# Fitting a nanobody to the pocket face of a peptidylprolyl isomerase

The surface covered here is a shallow, mostly greasy hollow ringed by polar and charged residues. Glycine-rich loop on one side, charged helix on another: a binder has to fill the middle and satisfy the rim. The target is a peptidylprolyl isomerase, one of the enzymes that speed the flipping of peptide bonds next to proline. The binder is a nanobody, a single antibody domain that reaches its target mainly through three loops, CDR1, CDR2 and CDR3.

Every pose and ranking below is a computer model's opinion of the interface; nothing was measured in a laboratory.

Target sequence: MFRTSITRIARFNQLTPSISTIRPFSQTVARMTIPSLPGLQVEVTQEGSGVETKRGDTIDVHYTGTLTDGKKFDSSRDRNSPLTFTVGSGQVIKGWDEGLLGMKVGEKRILTIAPALGYGARGVGGVIPPNATLIFDTELVAIK

Starting nanobody: EVQLVESGGGLVQAGGSLRLSCVASGIFPTLGFMAWYRQPPGNERDWVATISDGGIEYADSVKGRFTVSRDNAKNTLYLQMNSLEPEDTATYYCWDAIQPIWGQGTLVTVSS

Predicted starting complex, target first:
């Protein structure tokens, strides 16, 4: 059993890691990775704790959606009621169905969603223009 | 899954009124971000109105004549259509932007 986690790694051993190295260790063993999909960017802005969401989980999410010019188009926070849905099952736009996997309660993410993973060339009349990129500030409230 | 069922369409004379309903059913239906669209015969589907937390938006062609409302206790979205004109003839669809999913549509025919 090698205590130093061999970092044979040893690249900068050593030491202490740069932002890129500690992962590894990542104490991510046995956890789902952050989702990656062409047209979807995911930025974790606050860590959560506990188990990660997986396909088929029923979850409560708070969100605020904005266009790239900063205009808000919808927010569960304005309703004081999180959205409840089953993730990974086609109950929400594709950018959400992938972007909210691997998320822990209390975690916050910014999702940047290309049109193909959102509302495409049609948009949502009067609210979301054709071919809009969507930005969602999300927080996982609960896994039920 | 969520399902949307529209009703209330039919034949009406110009100048008349109709109220369409869209009932949302299934697990966790919400009416938070919904729209009405219509498809005139032989044409593309046109936007009619959208309701979200920021309010209600209407296409210019229906503004002042159509009103959207919802009854959350009944999981129902409504479209009140007044002063109907023959060009309002279409199949009307409700659409849930969150899913997203379409209803099956209800036909409105406005005769002159």
């Amino acid at each position: 059993m090698f205590r130093t986690s061999i970092t044979r790694i040893a690249r900068f051993n050593q030491l202490t890691p740069s932002i890129s190295t500690i992962r590894p260790f990542s104490q991510t063993v046995a956890r789902m990775t952050i989702p990656s999909l062409p047209g979807l960017q995911v930025e974790v802005t606050q860590e959560g704790s506990g188990v990660e969401t997986k396909r088929g989980d029923t979850i409560d999410v708070h969100y605020t959606g904005t266009l790239t010019d900063g205009k808000k188009f919808d927010s569960s926070r304005d309703r004081n009621s999180p959205l409840t849905f089953t993730v990974g099952s086609g109950q929400v736009i594709k950018g959400w169905d992938e972007g909210l996997l691997g998320m822990k309660v209390g975690e916050k993410r910014i999702l940047t969603i290309a049109p193909a993973l959102g509302y495409g060339a049609r948009g949502v009349g009067g609210v979301i223009p054709p071919n809009a990129t969507l930005i969602f500030d999300t927080e996982l409230v609960a896994i039920k | 899954e969520v399902q949307l069922v529209e009703s209330g369409g039919g034949l009406v004379q110009a100048g008349g009124s109709l109220r369409l309903s869209c009932v949302a059913s299934g697990i966790f239906p919400t009416l938070g971000f919904m729209a009405w669209y219509r498809q005139p015969p032989g044409n593309e589907r046109d936007w009619v109105a959208t309701i979200s937390d920021g309010g209600i938006e209407y296409a210019d062609s229906v503004k002042g004549r159509f009103t959207v409302s919802r009854d959350n206790a009944k999981n129902t979205l409504y479209l009140q259509m007044n002063s109907l004109e023959p060009e309002d003839t279409a199949t009307y669809y409700c659409w849930d932007a969150i899913q997203p999913i379409w209803g099956q549509g209800t036909l409105v025919t406005v005769s002159s």

Residues are numbered sequentially along each chain. In the starting model, binder F33 (CDR1) filled the middle of the hollow, against target F73, D74, V124, V127 and I128. Binder W95 and A97 (CDR3) lay against target Y119, I98 sat on L83, and Q99 bonded with the loop at Q91 to I93. Binder Y37, W47 and T50 all hydrogen-bonded to the backbone of target G125. At the rim, binder D53 formed a salt bridge with target R79, although target D74, also negative, was close by.

Each mutant was built on the current lead, which changed only when a mutant ranked better.

## 1. E57→Q

The first change, E57→Q in CDR2, left the predicted ranking about level, so the starting design remained the current lead. E57 rested against target G126, and Q57 did the same. The swap removed a negative charge but kept the size, which suggests that the charge did little here.

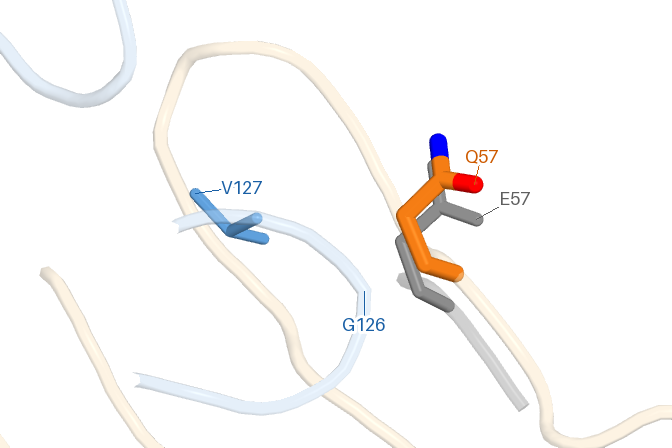
Close-up of E57→Q, with the old side chain in gray, the new one in orange, and target G126 and V127 in blue. In every panel, a dashed line is a polar contact in that particular model; only those that persist from model to model count as bonds in the text.

## 2. F28→R with I98→Q

This mutant combined F28→R in CDR1 with I98→Q in CDR3. It ranked worse, and the current lead stayed. F28 had touched target T58 and T84; R28 kept only T84 and came near K144, another positive charge. Q98 still lay on target L83, as I98 had. Putting a polar amide where a greasy side chain had met leucine may have cost something, but the pair alone could not say which change was responsible.

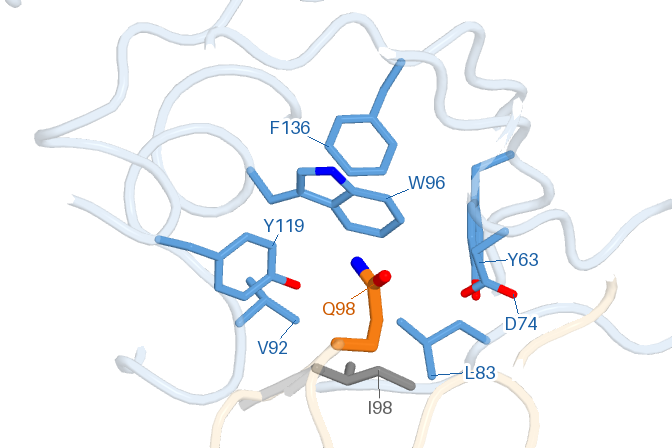
Close-up of I98→Q, with target Y63, D74, L83, V92, W96, Y119 and F136.

## 3. T30→S

T30→S, in CDR1, made no real difference to the predicted ranking, and the lead was unchanged. T30 had only grazed target L83, and S30 made no lasting contact. Losing one methyl group from a side chain that was hardly engaged would be expected to matter little.

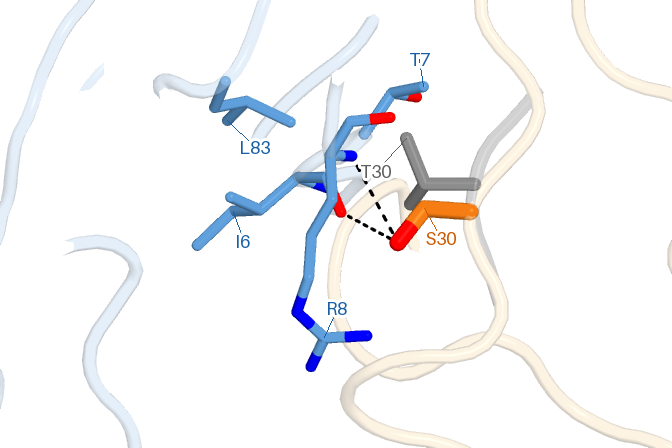
Close-up of T30→S, with target I6, T7, R8 and L83.

## 4. E57→K

Position 57 came up again, this time as E57→K, a full reversal of charge. The mutant ranked on a par with the current lead, which was kept. The contact with target G126 disappeared, and K57 sat near target K71, also positive. Neither the lost contact nor the nearby like charge showed up as a predicted loss, so this spot seemed to have little influence.

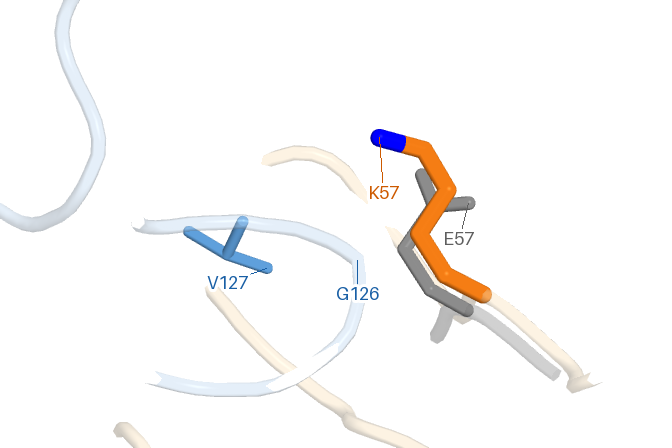
Close-up of E57→K, with target G126 and V127.

## 5. F28→R

Here F28→R was made alone. Its predicted binding was about the same as the current lead's, and the lead stayed. R28 lost target T58 but held T84, adding a hydrogen bond to it, while again sitting near the positive K144. The new bond may have offset the lost aromatic contact. Since this change was tolerated by itself, the earlier loss with I98→Q pointed toward Q98, or toward the two changes acting together.

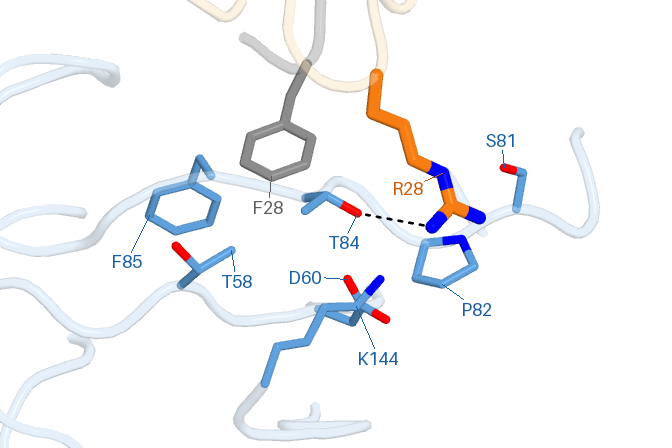
Close-up of F28→R, with target T58, D60, S81, P82, T84, F85 and K144.

## 6. D53→F

D53→F replaced the acidic CDR2 residue with a large aromatic one. No clear predicted change followed, and the current lead held its place. The salt bridge to target R79 was gone, as was the crowding against the negative D74. F53 lay instead against target K72 and D78. The new contacts may have made up for the lost ion pair.

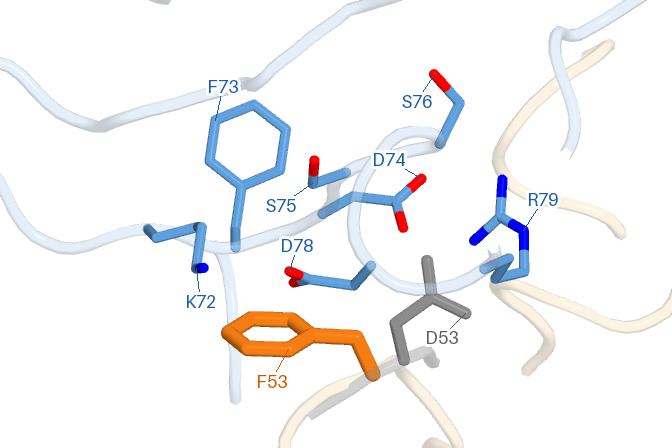
Close-up of D53→F, with target K72, F73, D74, S75, S76, D78 and R79.

## 7. F28→I with G32→R

Two CDR1 changes came together: F28→I and G32→R. The result was a near tie, so the lead was not replaced. I28 kept target T84 but not T58. G32, which had no side chain to offer, had just brushed target D74 and R79; R32 lay against R79, with two positive charges close together. That repulsion may have cancelled the benefit of extra contact, though the pairing kept either effect from being isolated.

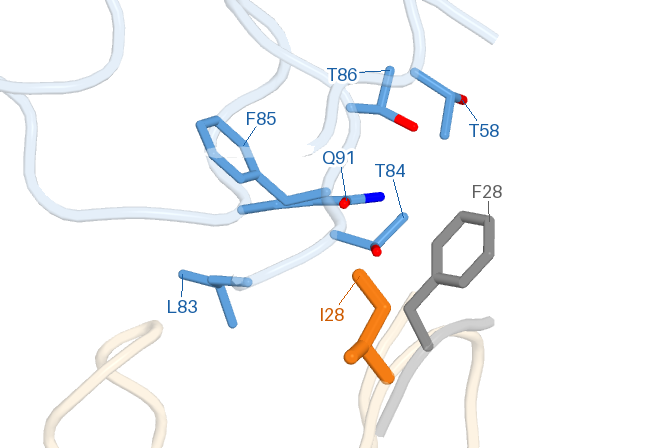
Close-up of F28→I, with target T58, L83, T84, F85, T86 and Q91.

## 8. E57→S

E57→S shortened the CDR2 side chain. The mutant ranked level with the current lead, which carried on. S57 only skimmed target G126, where E57 had rested more firmly. The contact was evidently too minor for its weakening to register.

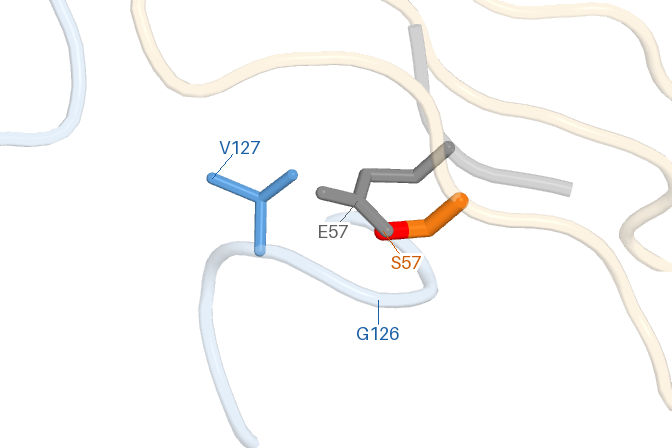
Close-up of E57→S, with target G126 and V127.

## 9. W95→F with I98→M

Both changes, W95→F and I98→M, fell in CDR3. Together they produced no meaningful predicted gain or loss, and the current lead stayed. F95 lost target Y119 and had only a light touch on V124. M98 left target L83 and settled against Y63 and W96, while the neighboring binder residue A97 picked up V124. M98 is greasy, as I98 was, so its new contacts may have balanced what the smaller ring at 95 gave up.

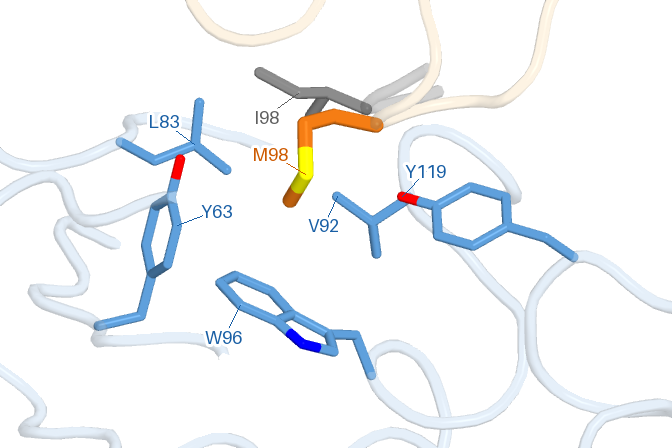
Close-up of I98→M, with target Y63, L83, V92, W96 and Y119.

## 10. T50→N

A single CDR2 change, T50→N, brought a large predicted loss, and the current lead was retained. The side chain of T50 had hydrogen-bonded to the backbone of target G125 and rested on V127. With N50, the model did not settle on a believable arrangement, so there were no new contacts to interpret. One plausible reason is that the larger, more polar amide suited this snug spot beside a valine poorly.

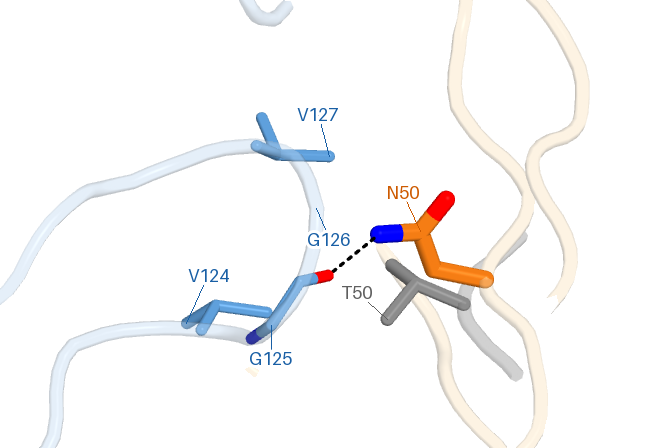
Close-up of T50→N, with target V124, G125, G126 and V127.

## 11. F28→W

F28→W enlarged the aromatic side chain in CDR1. The predicted ranking barely moved, and the lead remained as it was. W28 touched the same target residues as F28 had, T58 and T84. Extra aromatic surface that reached nothing new would be expected to add little.

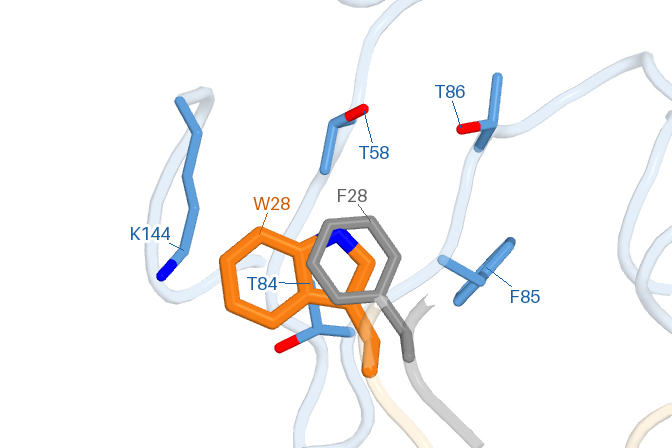
Close-up of F28→W, with target T58, T84, F85, T86 and K144.

## 12. E57→N

With E57→N, the CDR2 residue became a short, neutral amide. The mutant was predicted to bind about as well as the current lead, and did not displace it. N57 still rested on target G126. As with the other changes at 57, neither charge nor length seemed to count for much.

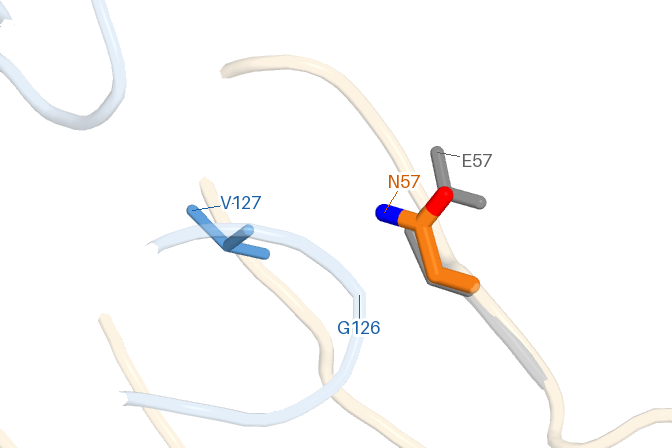
Close-up of E57→N, with target G126 and V127.

## 13. S52→V with G55→R

This mutant carried two CDR2 changes, S52→V and G55→R. It ranked better and became the current lead, with V52 and R55 carried forward. S52 had barely met target F73, whereas V52 lay against D74. G55 had made no steady contact; the side chain of R55 hydrogen-bonded to the backbone of F73. Both changes put new side chain onto the same strand of the target, which may explain the gain, but their shares could not be separated.

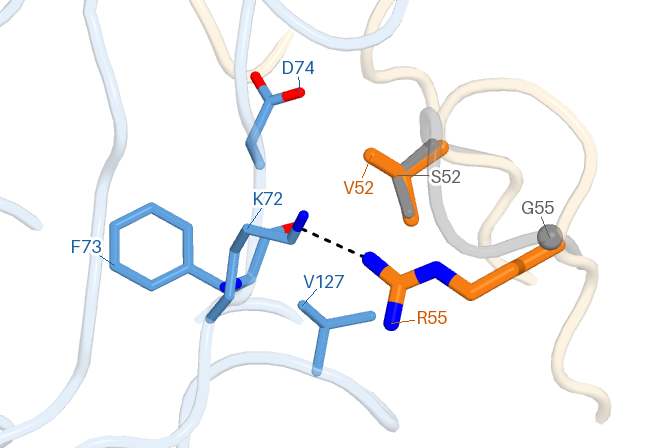
Close-up of S52→V and G55→R, with target K72, F73, D74 and V127.

## 14. T50→S with A97→W

T50→S in CDR2 was joined by A97→W in CDR3. The modelled interaction became much weaker, and the lead with V52 and R55 stayed. S50 kept the hydrogen bond to the backbone of target G125 but lost V127. W97 kept its own backbone hydrogen bond to Y119 and spread over Y119, V124 and V127. Meanwhile, binder F33 lost V124 and V127. The bulky W97 may have pushed F33 aside, although the contribution of S50 remained unknown.

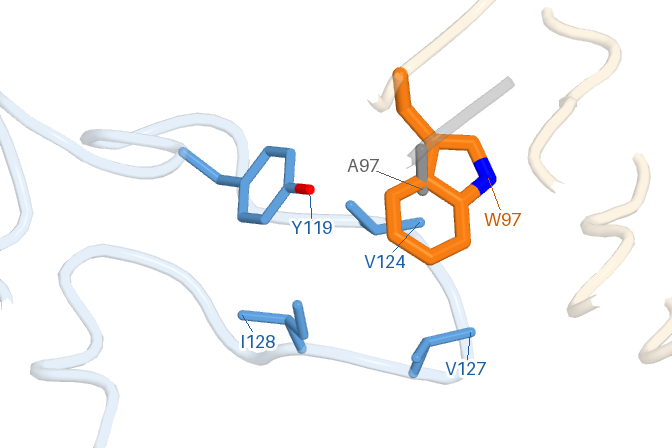
Close-up of A97→W, with target Y119, V124, V127 and I128.

## 15. D53→M

D53→M ranked far worse than the current lead, which was kept. M53 still lay against target R79 but could not form the salt bridge. Contacts shifted elsewhere too: F33 left D74 for Y119, I98 moved from L83 to V92, and F28 lost T84. Loss of the ion pair is a tempting reason, yet F53 had also lacked it and ranked level in the earlier lead. The contacts therefore left the size of this drop unexplained.

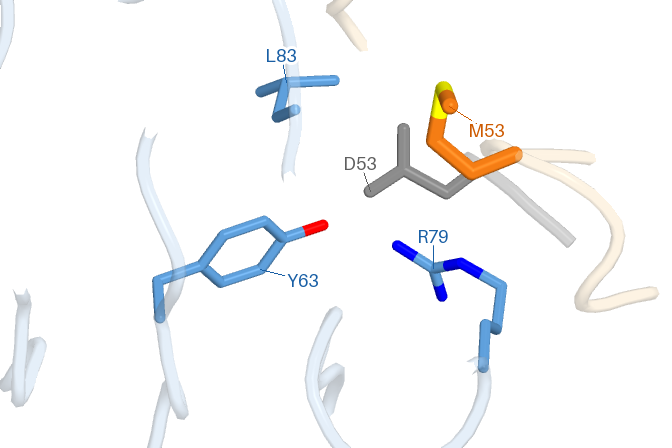
Close-up of D53→M, the old binder laid onto the new pose, with target Y63, R79 and L83.

## 16. G32→N

G32→N gave CDR1 a small polar side chain. It brought a predicted gain, and N32 joined V52 and R55 in the current lead. G32 had only grazed target R79; N32 lay properly against it. An uncharged side chain could meet R79 without the repulsion that R32 had faced, which may be why this version helped.

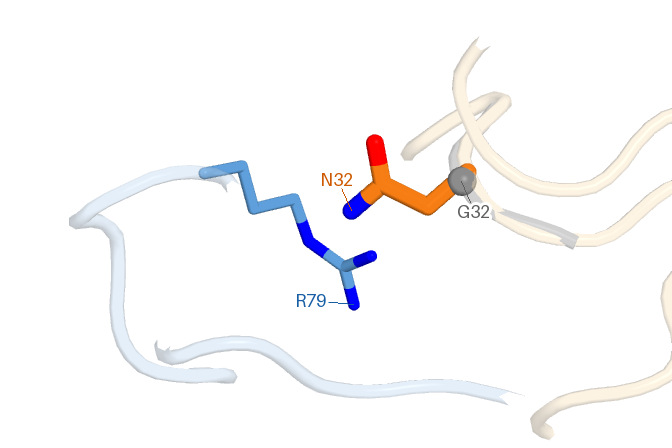
Close-up of G32→N, with target R79.

## 17. I27→G with I98→T

I27→G in CDR1 and I98→T in CDR3 were made together. The predicted ranking was essentially unchanged, so the lead with N32 stayed. I27 had only brushed target Q91, and G27 touched nothing steadily. T98 still rested on L83 and gained a backbone-to-backbone hydrogen bond with I93, while binder Q99 lost its side-chain bond to the backbone of Q91. That exchange of bonds may have left the total roughly even.

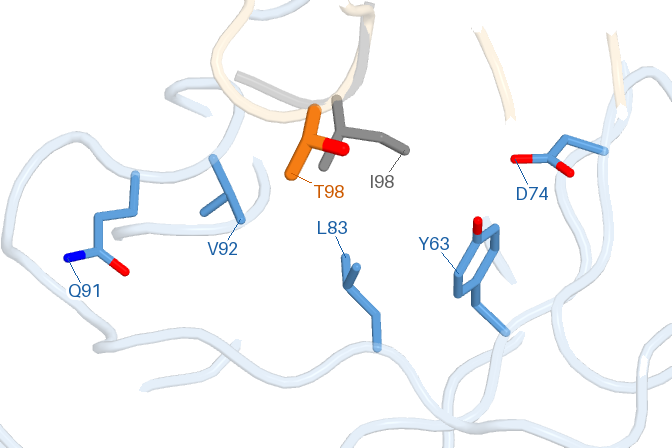
Close-up of I98→T, with target Y63, D74, L83, Q91 and V92.

## 18. I27→R

I27→R placed a long, positive side chain in CDR1. The mutant ranked neither clearly better nor clearly worse, and the current lead was kept. R27 formed a hydrogen bond with target T58, while neighboring F28 lost its contact with F85. The gain of one and the loss of the other may have roughly cancelled.

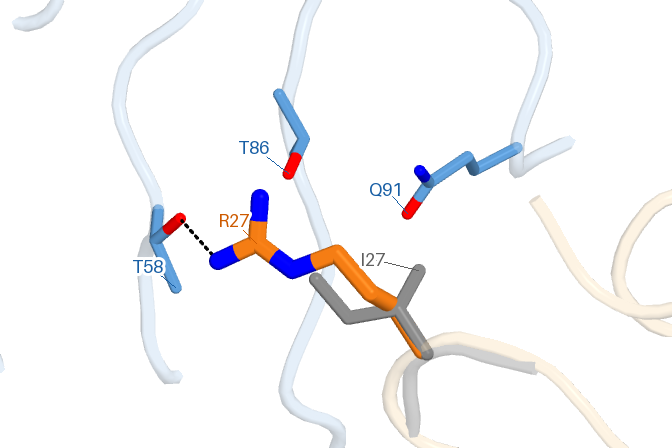
Close-up of I27→R, with target T58, T86 and Q91.

## The final design

The best design overall was the lead carrying S52→V, G55→R and G32→N. It ranked far better than the starting nanobody, and its modelled interface was a confident one.

Final nanobody: EVQLVESGGGLVQAGGSLRLSCVASGIFPTLNFMAWYRQPPGNERDWVATIVDGRIEYADSVKGRFTVSRDNAKNTLYLQMNSLEPEDTATYYCWDAIQPIWGQGTLVTVSS

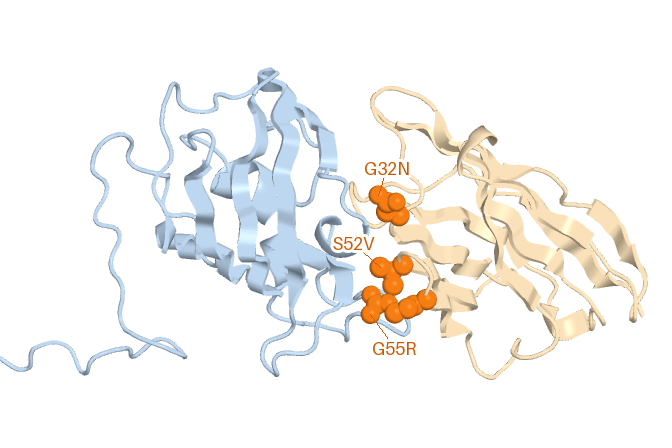
The whole final complex, with the target in pale blue, the binder in pale orange, and the side chains that differ from the start as orange spheres.

## What this target wants from a binder

The predictions favor a greasy, aromatic center. Binder F33 against target D74, V124, V127 and I128, and W95 against Y119 and V124, carry much of the modelled contact. F33 was never changed, and W95→F was tolerated only alongside I98→M, so their importance is read mainly from the contacts.

At 50, the predictions favor threonine: small, able to bond to the backbone of target G125, and with a methyl group for V127. Asparagine fared far worse alone; serine did so only together with A97→W. Keeping 97 small is a sensible precaution, but a tentative one.

Position 98 seems to prefer a side chain with some greasy character. Isoleucine worked, and methionine and threonine held level in pairs, while glutamine appeared in a pair that ranked worse.

Around the rim, the favored additions are side chains that reach the target without clashing in charge. N32 against target R79 is the clearest case. V52 and R55, near D74 and F73, helped as a pair. Aspartate at 53 pairs with R79 and is the cautious choice: methionine was much worse, though phenylalanine was tolerated in the earlier lead.

Positions 27, 28, 30 and 57 look forgiving, so they offer little predicted return. The changes to avoid are asparagine at 50, methionine at 53, and, with less certainty, glutamine at 98 or tryptophan at 97.